# Designing a nanobody against a Bacteroidota acylphosphatase

The target is an acylphosphatase from Bacteroidota: MKTVRLIIKGKVQGVFYRATAKDVADLTGVKGWVKNLPDNNVEITATATEETLQKFINWCKQGPPKARVDDVIVEELDLEEFNGFRIIR

The starting nanobody, numbered sequentially along its chain: EVQLVESGGGLVQAGGSLRLFCAASGFTVSDYPIAWLRQAPGKRREWVALILFADNTMYADSVKDRFTISRDNAKNTVSLQMNSLKPEDTAIYFCARLQYGGGLLWGQGTQVTVSS

Folding the sequences together gives this model.
Amino acid sequence: MKTVRLIIKGKVQGVFYRATAKDVADLTGVKGWVKNLPDNNVEITATATEETLQKFINWCKQGPPKARVDDVIVEELDLEEFNGFRIIR
Amino acid sequence: EVQLVESGGGLVQAGGSLRLFCAASGFTVSDYPIAWLRQAPGKRREWVALILFADNTMYADSVKDRFTISRDNAKNTVSLQMNSLKPEDTAIYFCARLQYGGGLLWGQGTQVTVSS
Repeated sequence: MKTVRLIIKGKVQGVFYRATAKDVADLTGVKGWVKNLPDNNVEITATATEETLQKFINWCKQGPPKARVDDVIVEELDLEEFNGFRIIR
Repeated sequence: EVQLVESGGGLVQAGGSLRLFCAASGFTVSDYPIAWLRQAPGKRREWVALILFADNTMYADSVKDRFTISRDNAKNTVSLQMNSLKPEDTAIYFCARLQYGGGLLWGQGTQVTVSS
């Protein structure tokens, strides 16, 4: 189990990015949260097995069809446990 | 109006193969993540495979390297190729569309029975 912070850069707000991230996370067992940042990027904190996190990060690089993902910055954090995956406003 | 219909289930001997199909109507399969789940008798429904945009795929550990999910945009279908089947794979298999923030939209399911 590992925890990562992801910064999703690009045209990623207003395109169902957060909602789709929650659906993927809930289905596959990724815990954490997602929020919109003031700079129009999206931030995710995610906890899962290393294999699951890598696949989730691969999805984050693509995003939903209307998103344009320019970059995903990954930072490993100290392990943190979460109850499910939430969208934070 | 929006509908998912599974097909291709049946009886197969252990070690055999089977291909399931999920036909979508009312939406385009490439616009949503599509999943296969299964429910064995007396057990909770479990996730099996997920196909994302640009055909990025994820699999449950129990089926990794044996099952392959794929999408046919021309036919508006998603399929699940199941190889090296085991009696433990016996279940009702459902395809589902992830809804943006609203959980899953389910098909009716197709029975797969793997005999020893």

Every structure and effect we will see comes from prediction, with no binding measured.

## Trial 1

We begin in the binder's CDR2, changing Phe53 to Met and Asn56 to Ala. The pair is predicted to be neutral, so we keep the starting design. Phe53 lies against the target's Gly63, Pro64 and Pro65, which methionine only grazes, and alanine gives up Asn56's faint contacts. Those contacts appear to matter little here.

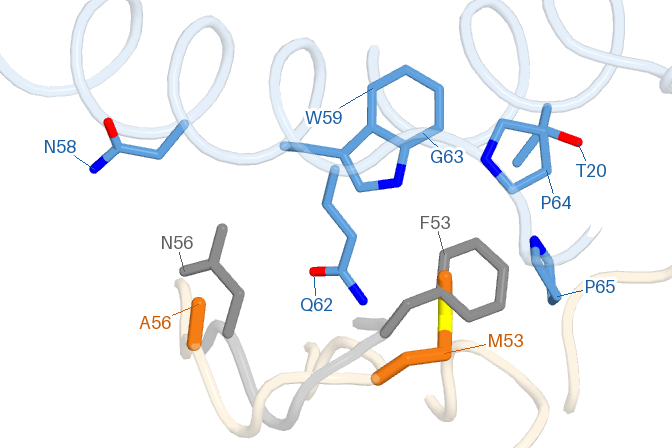
Phe53 to Met and Asn56 to Ala near target Asn58 and Gln62 through Pro65, with old side chains gray, new ones orange and target residues blue. Throughout, dashed lines are the polar contacts of just the one model drawn; the text follows the consensus of the predictions, so the two can differ.

## Trial 2

Now we change Asp31 to Val in CDR1 and Met58 to Glu in CDR2. Computed binding goes down, and we drop both. Met58 had rested against the target's Thr28 and Lys55, but the mutant cannot be placed reliably, so we have no new contacts to read. Burying a charge at position 58 could be costly, though neither mutation is tested alone.

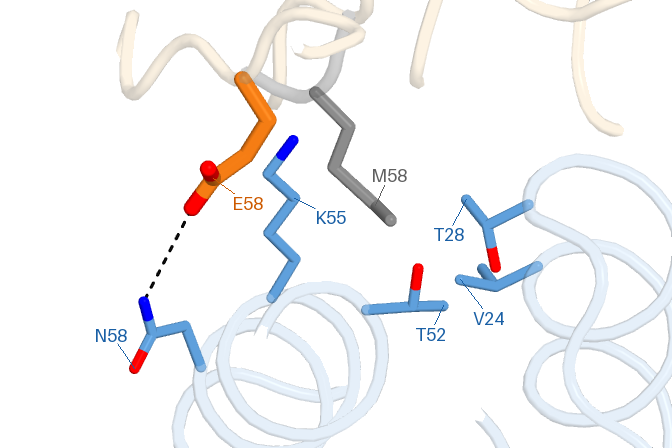
Met58 to Glu, with target Thr28, Thr52 and Lys55.

## Trial 3

Next come Thr57 to Asp in CDR2 and Tyr100 to Gly in CDR3. This design is predicted to bind more tightly and becomes the best design so far. Position 57 gains a hydrogen bond from its backbone to the target's Lys55. Glycine gives up tyrosine's contacts with target Phe16 and Thr20 but keeps the backbone hydrogen bond to target Asp23. Either mutation could be responsible.

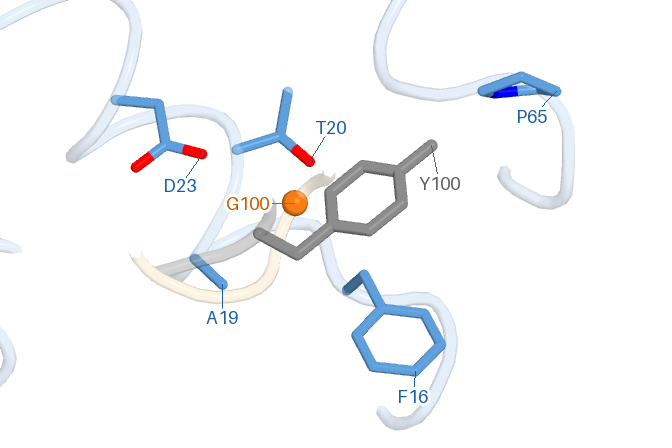
Tyr100 to Gly, with target Phe16, Thr20 and Asp23.

## Trial 4

What about Pro33 to Leu in CDR1, with Asp57 to Leu? Computed binding is essentially unchanged, and neither is kept. Leu33 makes fuller contact with the target's Trp59, while the binder's Asp31 loses its contact with target Pro65. Leu57 still hydrogen-bonds to target Lys55 through its backbone, suggesting that this position does not need a negative charge.

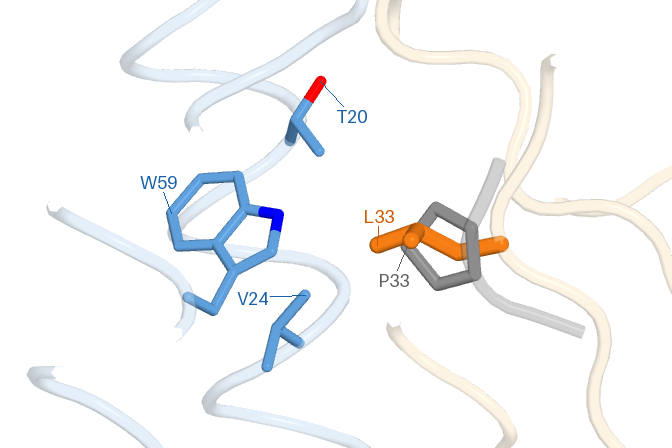
Pro33 to Leu, with target Val24 and Trp59.

## Trial 5

Here we pair Asp31 to Ile with Gly100 to Tyr. The combination is predicted to be neutral, so the trial 3 design stays. Ile31 only brushes the target's Pro65, where aspartate sat closer. Tyrosine covers target Phe16, Thr20, Pro64 and Pro65, but the backbone hydrogen bond to target Asp23 disappears. The gains and losses may simply cancel.

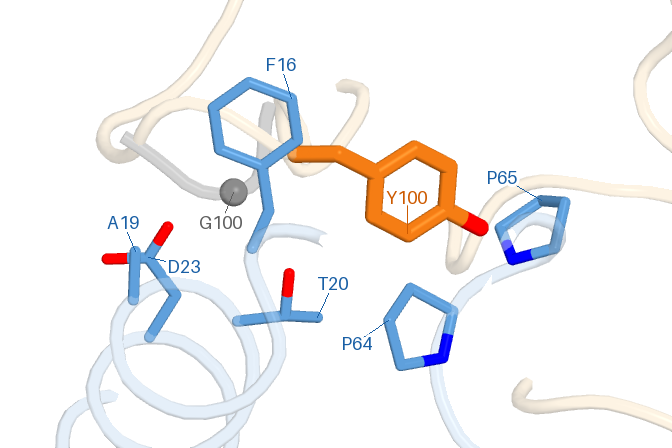
Gly100 to Tyr, with target Phe16, Thr20, Asp23, Pro64 and Pro65.

## Trial 6

We return to CDR2 for a single mutation, Phe53 to Asn. It is predicted to be strongly beneficial, and we carry it forward. The ring had been leaning on the target's Trp59 and Gln62. Asparagine instead hydrogen-bonds to the backbone of target Asn58, and the binder's Pro33 settles against target Trp59. A compact amide probably suits this stretch of helix because it makes a directed bond while letting its neighbors approach.

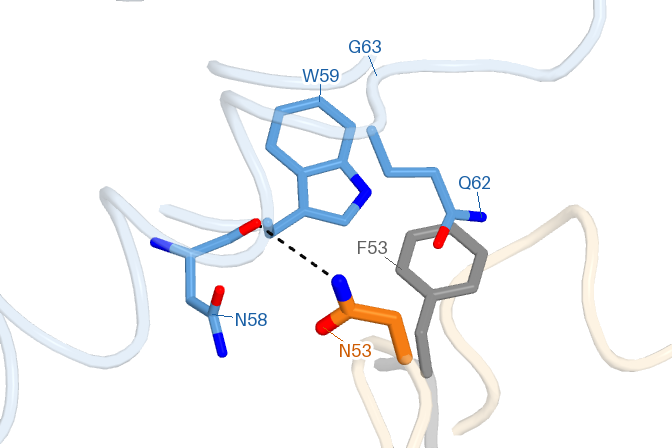
Phe53 to Asn, with target Asn58, Trp59 and Gln62.

## Trial 7

Next door, we change Leu52 to Phe. The calculation disfavors it, and leucine stays. Leucine touches three target residues, Val24, Trp59 and Lys55, whereas phenylalanine misses the lysine. Both are hydrophobic, so the likely issue is shape: a flat ring may fit less well between these two helices.

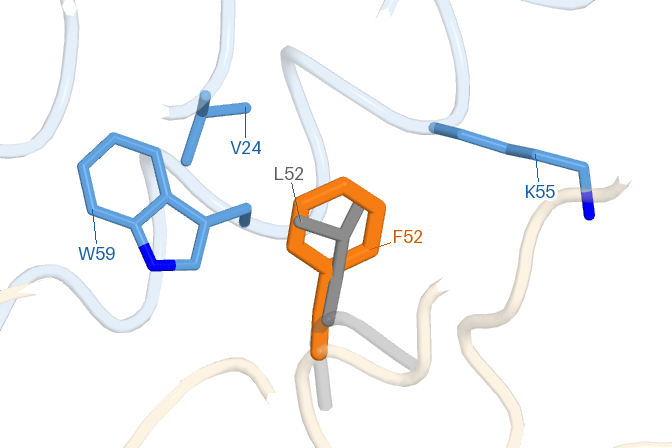
Leu52 to Phe, with target Val24, Lys55 and Trp59.

## Trial 8

Now take Met58 to Gly, also in CDR2. The mutant is predicted to bind far more weakly and is set aside. Methionine's contacts with the target's Thr28 and Lys55 vanish, and the binder's Pro33 comes away from target Trp59. Framework Trp47 reaches target Thr28 but evidently cannot compensate. Position 58 seems to need a side chain that fills this space.

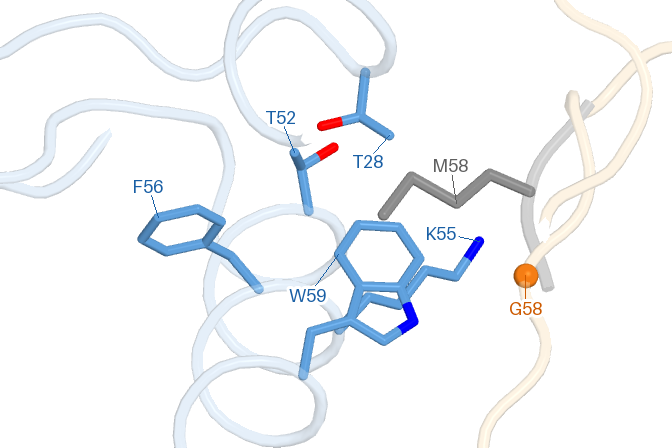
Met58 to Gly, with target Thr28, Thr52 and Lys55.

## Trial 9

We try Asn53 to Trp together with Gly100 to Phe. Computed binding falls sharply, and both are dropped. Tryptophan lies against the target's Thr20, Pro64 and Pro65, abandoning the hydrogen bond to target Asn58. Phe100 keeps its backbone bond to target Asp23. The binder shifts, gaining contacts around target Leu27 while CDR1 loses its hold on target Trp59 and Pro65. Added bulk may force that shift, though we cannot say which ring does it.

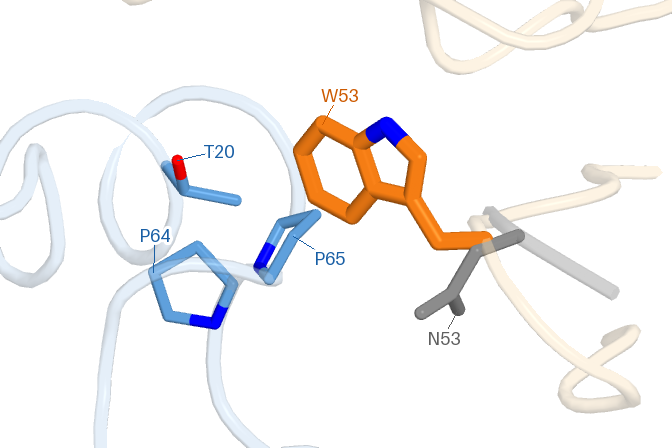
Asn53 to Trp near target Thr20, Pro64 and Pro65, with the old binder laid onto the new pose.

## Trial 10

Within CDR3, we change Gly100 to Phe and Gly102 to Arg. The pair is computed to be highly unfavorable, so we stay with the trial 6 design. Phe100 reaches the target's Phe16 and keeps its backbone bond to target Asp23, while arginine finds no lasting partner. The binder's Pro33 and Leu98 lose contact with target Trp59 and Leu27, respectively. Replacing both glycines may disturb how the loop sits.

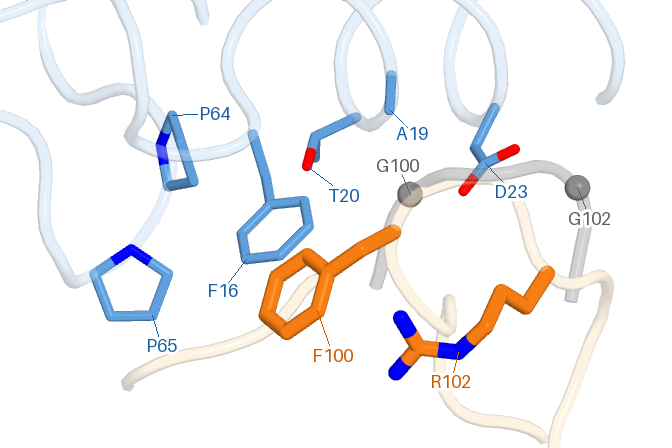
Gly100 to Phe and Gly102 to Arg, with target Phe16, Thr20 and Asp23.

## Trial 11

In the same loop, consider Gln99 to Phe and Gly102 to Phe. Computed binding goes up, making this the best design so far. The old residues only skimmed the target's Asp23 and, for Gln99, Thr20. Now Phe99 lies against target Phe16, Pro64 and Pro65, and Phe102 also meets Phe16. Aromatic rings pair well with prolines and with other rings, which plausibly explains the joint gain.

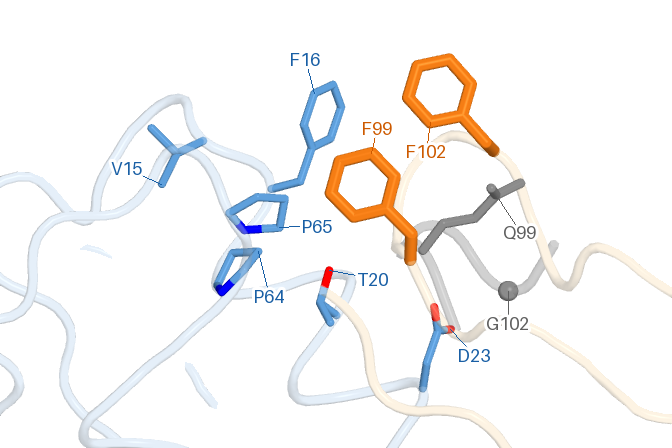
Gln99 to Phe and Gly102 to Phe, with target Phe16, Pro64 and Pro65.

## Trial 12

Now two reversions, Asp57 to Thr and Phe99 to Gln. The result is predicted to bind more weakly, and we keep neither. Threonine preserves the backbone bond to the target's Lys55, although the binder's Leu52 loses touch with that lysine. Glutamine only grazes target Phe16 and leaves both target prolines. Losing the ring is the likelier cause, though it is not isolated.

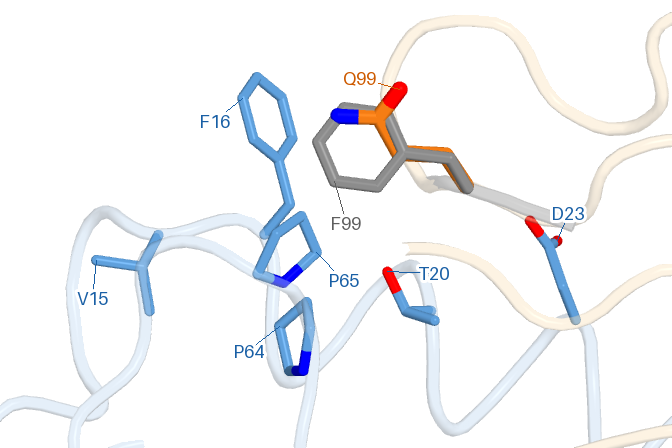
Phe99 to Gln, with target Phe16, Asp23, Pro64 and Pro65.

## Trial 13

We combine Ala35 to Val in CDR1 with Phe99 to Leu. This is predicted to be deleterious, and the trial 11 design stays. Valine makes firmer contact with the target's Leu27. Leucine holds target Phe16 but misses Pro64 and Pro65, and the binder's Phe102 loses Phe16. Gly100's backbone bond to target Thr20 goes too. Hydrophobicity alone may not be enough at position 99.

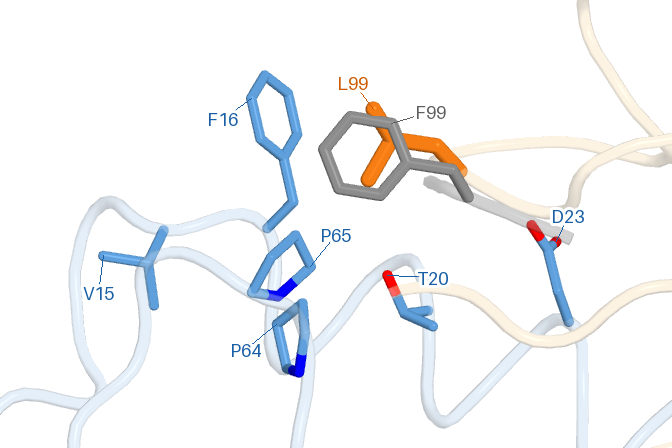
Phe99 to Leu, with target Phe16, Thr20, Pro64 and Pro65.

## Trial 14

Next, Met58 to Trp goes in with Leu98 to Asp in CDR3. The calculation strongly disfavors the pair, and we discard it. Tryptophan retains methionine's target partners, Thr28, Thr52 and Lys55. Aspartate, however, loses leucine's contacts with target Val24 and Leu27 and sits marginally against target Asp23. A negative charge beside an acid and a hydrophobic patch is a plausible culprit, but the tryptophan's bulk could contribute.

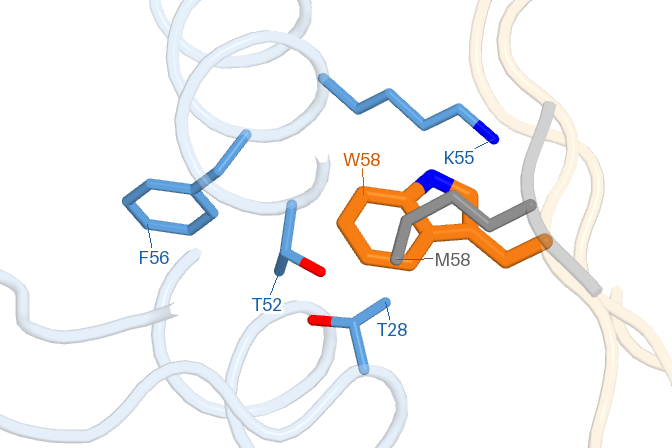
Met58 to Trp, with target Thr28, Thr52 and Lys55.

## Trial 15

Here we make Leu52 to Ile and Phe99 to Gln. Computed binding drops steeply, and neither is kept. Isoleucine holds the target's Trp59 but loses Val24 and Lys55, and glutamine again gives up the ring's contacts. The drop exceeds that in trial 12, which also had Gln99, hinting that isoleucine's branching near the backbone fits poorly at position 52.

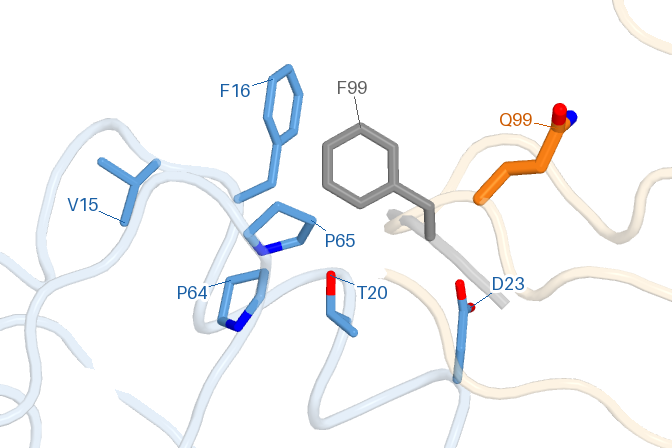
Phe99 to Gln, with target Phe16, Asp23, Pro64 and Pro65.

## Trial 16

We pair Leu50 to Ile in CDR2 with Gly100 to His. Together they are computed to be unfavorable, so both are dropped. Isoleucine meets the target's Leu27 just as leucine does. Histidine touches target Phe16 but forfeits glycine's backbone bonds to target Thr20 and Asp23, and the binder's Phe99 slips off target Pro64. The contacts point toward position 100, without proving it.

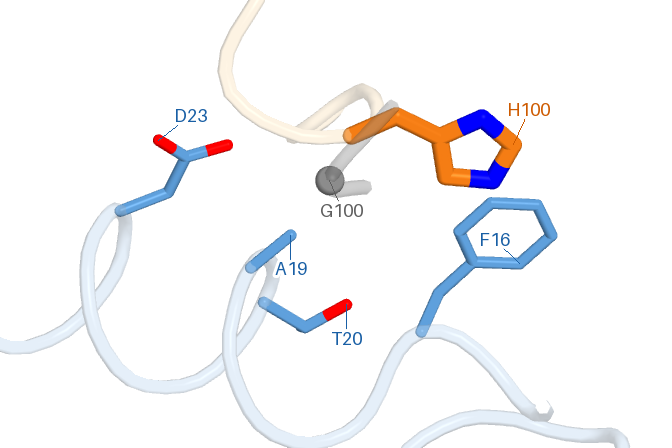
Gly100 to His, with target Phe16, Thr20 and Asp23.

## Trial 17

We change Gly100 to Asn on its own. It is predicted to bind much more weakly, and glycine stays. Asparagine touches the target's Phe16, but both backbone bonds are lost, and the binder's Leu98 and Phe99 come away from target Leu27 and Phe16, respectively. Glycine probably lets this loop lie close to the helix. Tyrosine was tolerated in trial 5, but in an earlier design and with broader contacts to compensate.

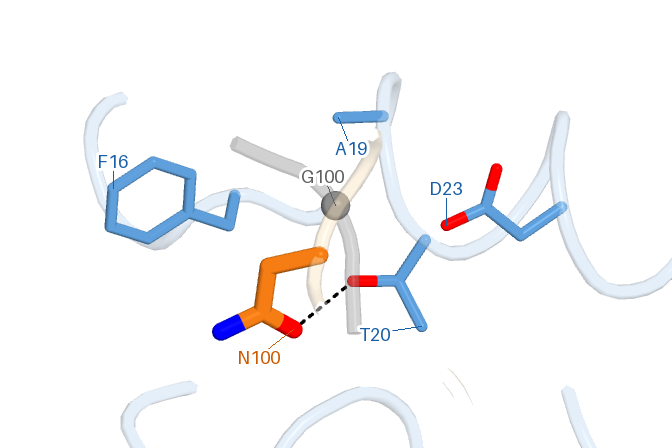
Gly100 to Asn, with target Phe16, Thr20 and Asp23.

## What this target wants

The best design overall comes from trial 11: EVQLVESGGGLVQAGGSLRLFCAASGFTVSDYPIAWLRQAPGKRREWVALILNADNDMYADSVKDRFTISRDNAKNTVSLQMNSLKPEDTAIYFCARLFGGFGLLWGQGTQVTVSS

It carries Phe53 to Asn, Thr57 to Asp, Gln99 to Phe, Tyr100 to Gly and Gly102 to Phe. Its interface is confidently modelled, and it is predicted to bind far more tightly than the start.

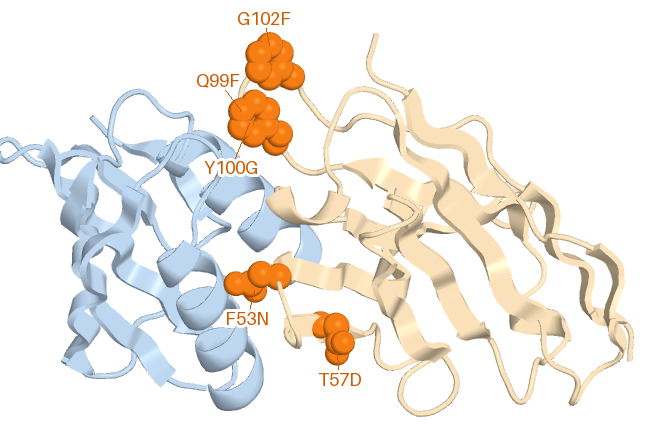
The whole final complex, with the target pale blue, the binder pale orange and side chains that differ from the start as orange spheres.

So what do the predictions favor? In CDR2, they favor leucine at 52 against the target's Val24, Lys55 and Trp59, and methionine at 58 against its Thr28, Thr52 and Lys55. Position 53 does best as a compact asparagine, hydrogen-bonding to target Gln62 and the backbone of Asn58. Position 57 works through its backbone and appears more permissive.

In CDR3, they favor phenylalanines at 99 and 102 around the target's Phe16, with Phe99 also reaching Pro64 and Pro65. Glycine at 100 bonds through its backbone to target Thr20 and Asp23, and leucine at 98 covers target Val24 and Leu27.

The clearest things to avoid, each predicted to weaken binding by itself, are phenylalanine at 52, glycine at 58 and asparagine at 100. Paired mutations also caution against acids at 58 or 98, tryptophan at 53, isoleucine at 52 and losing the ring at 99.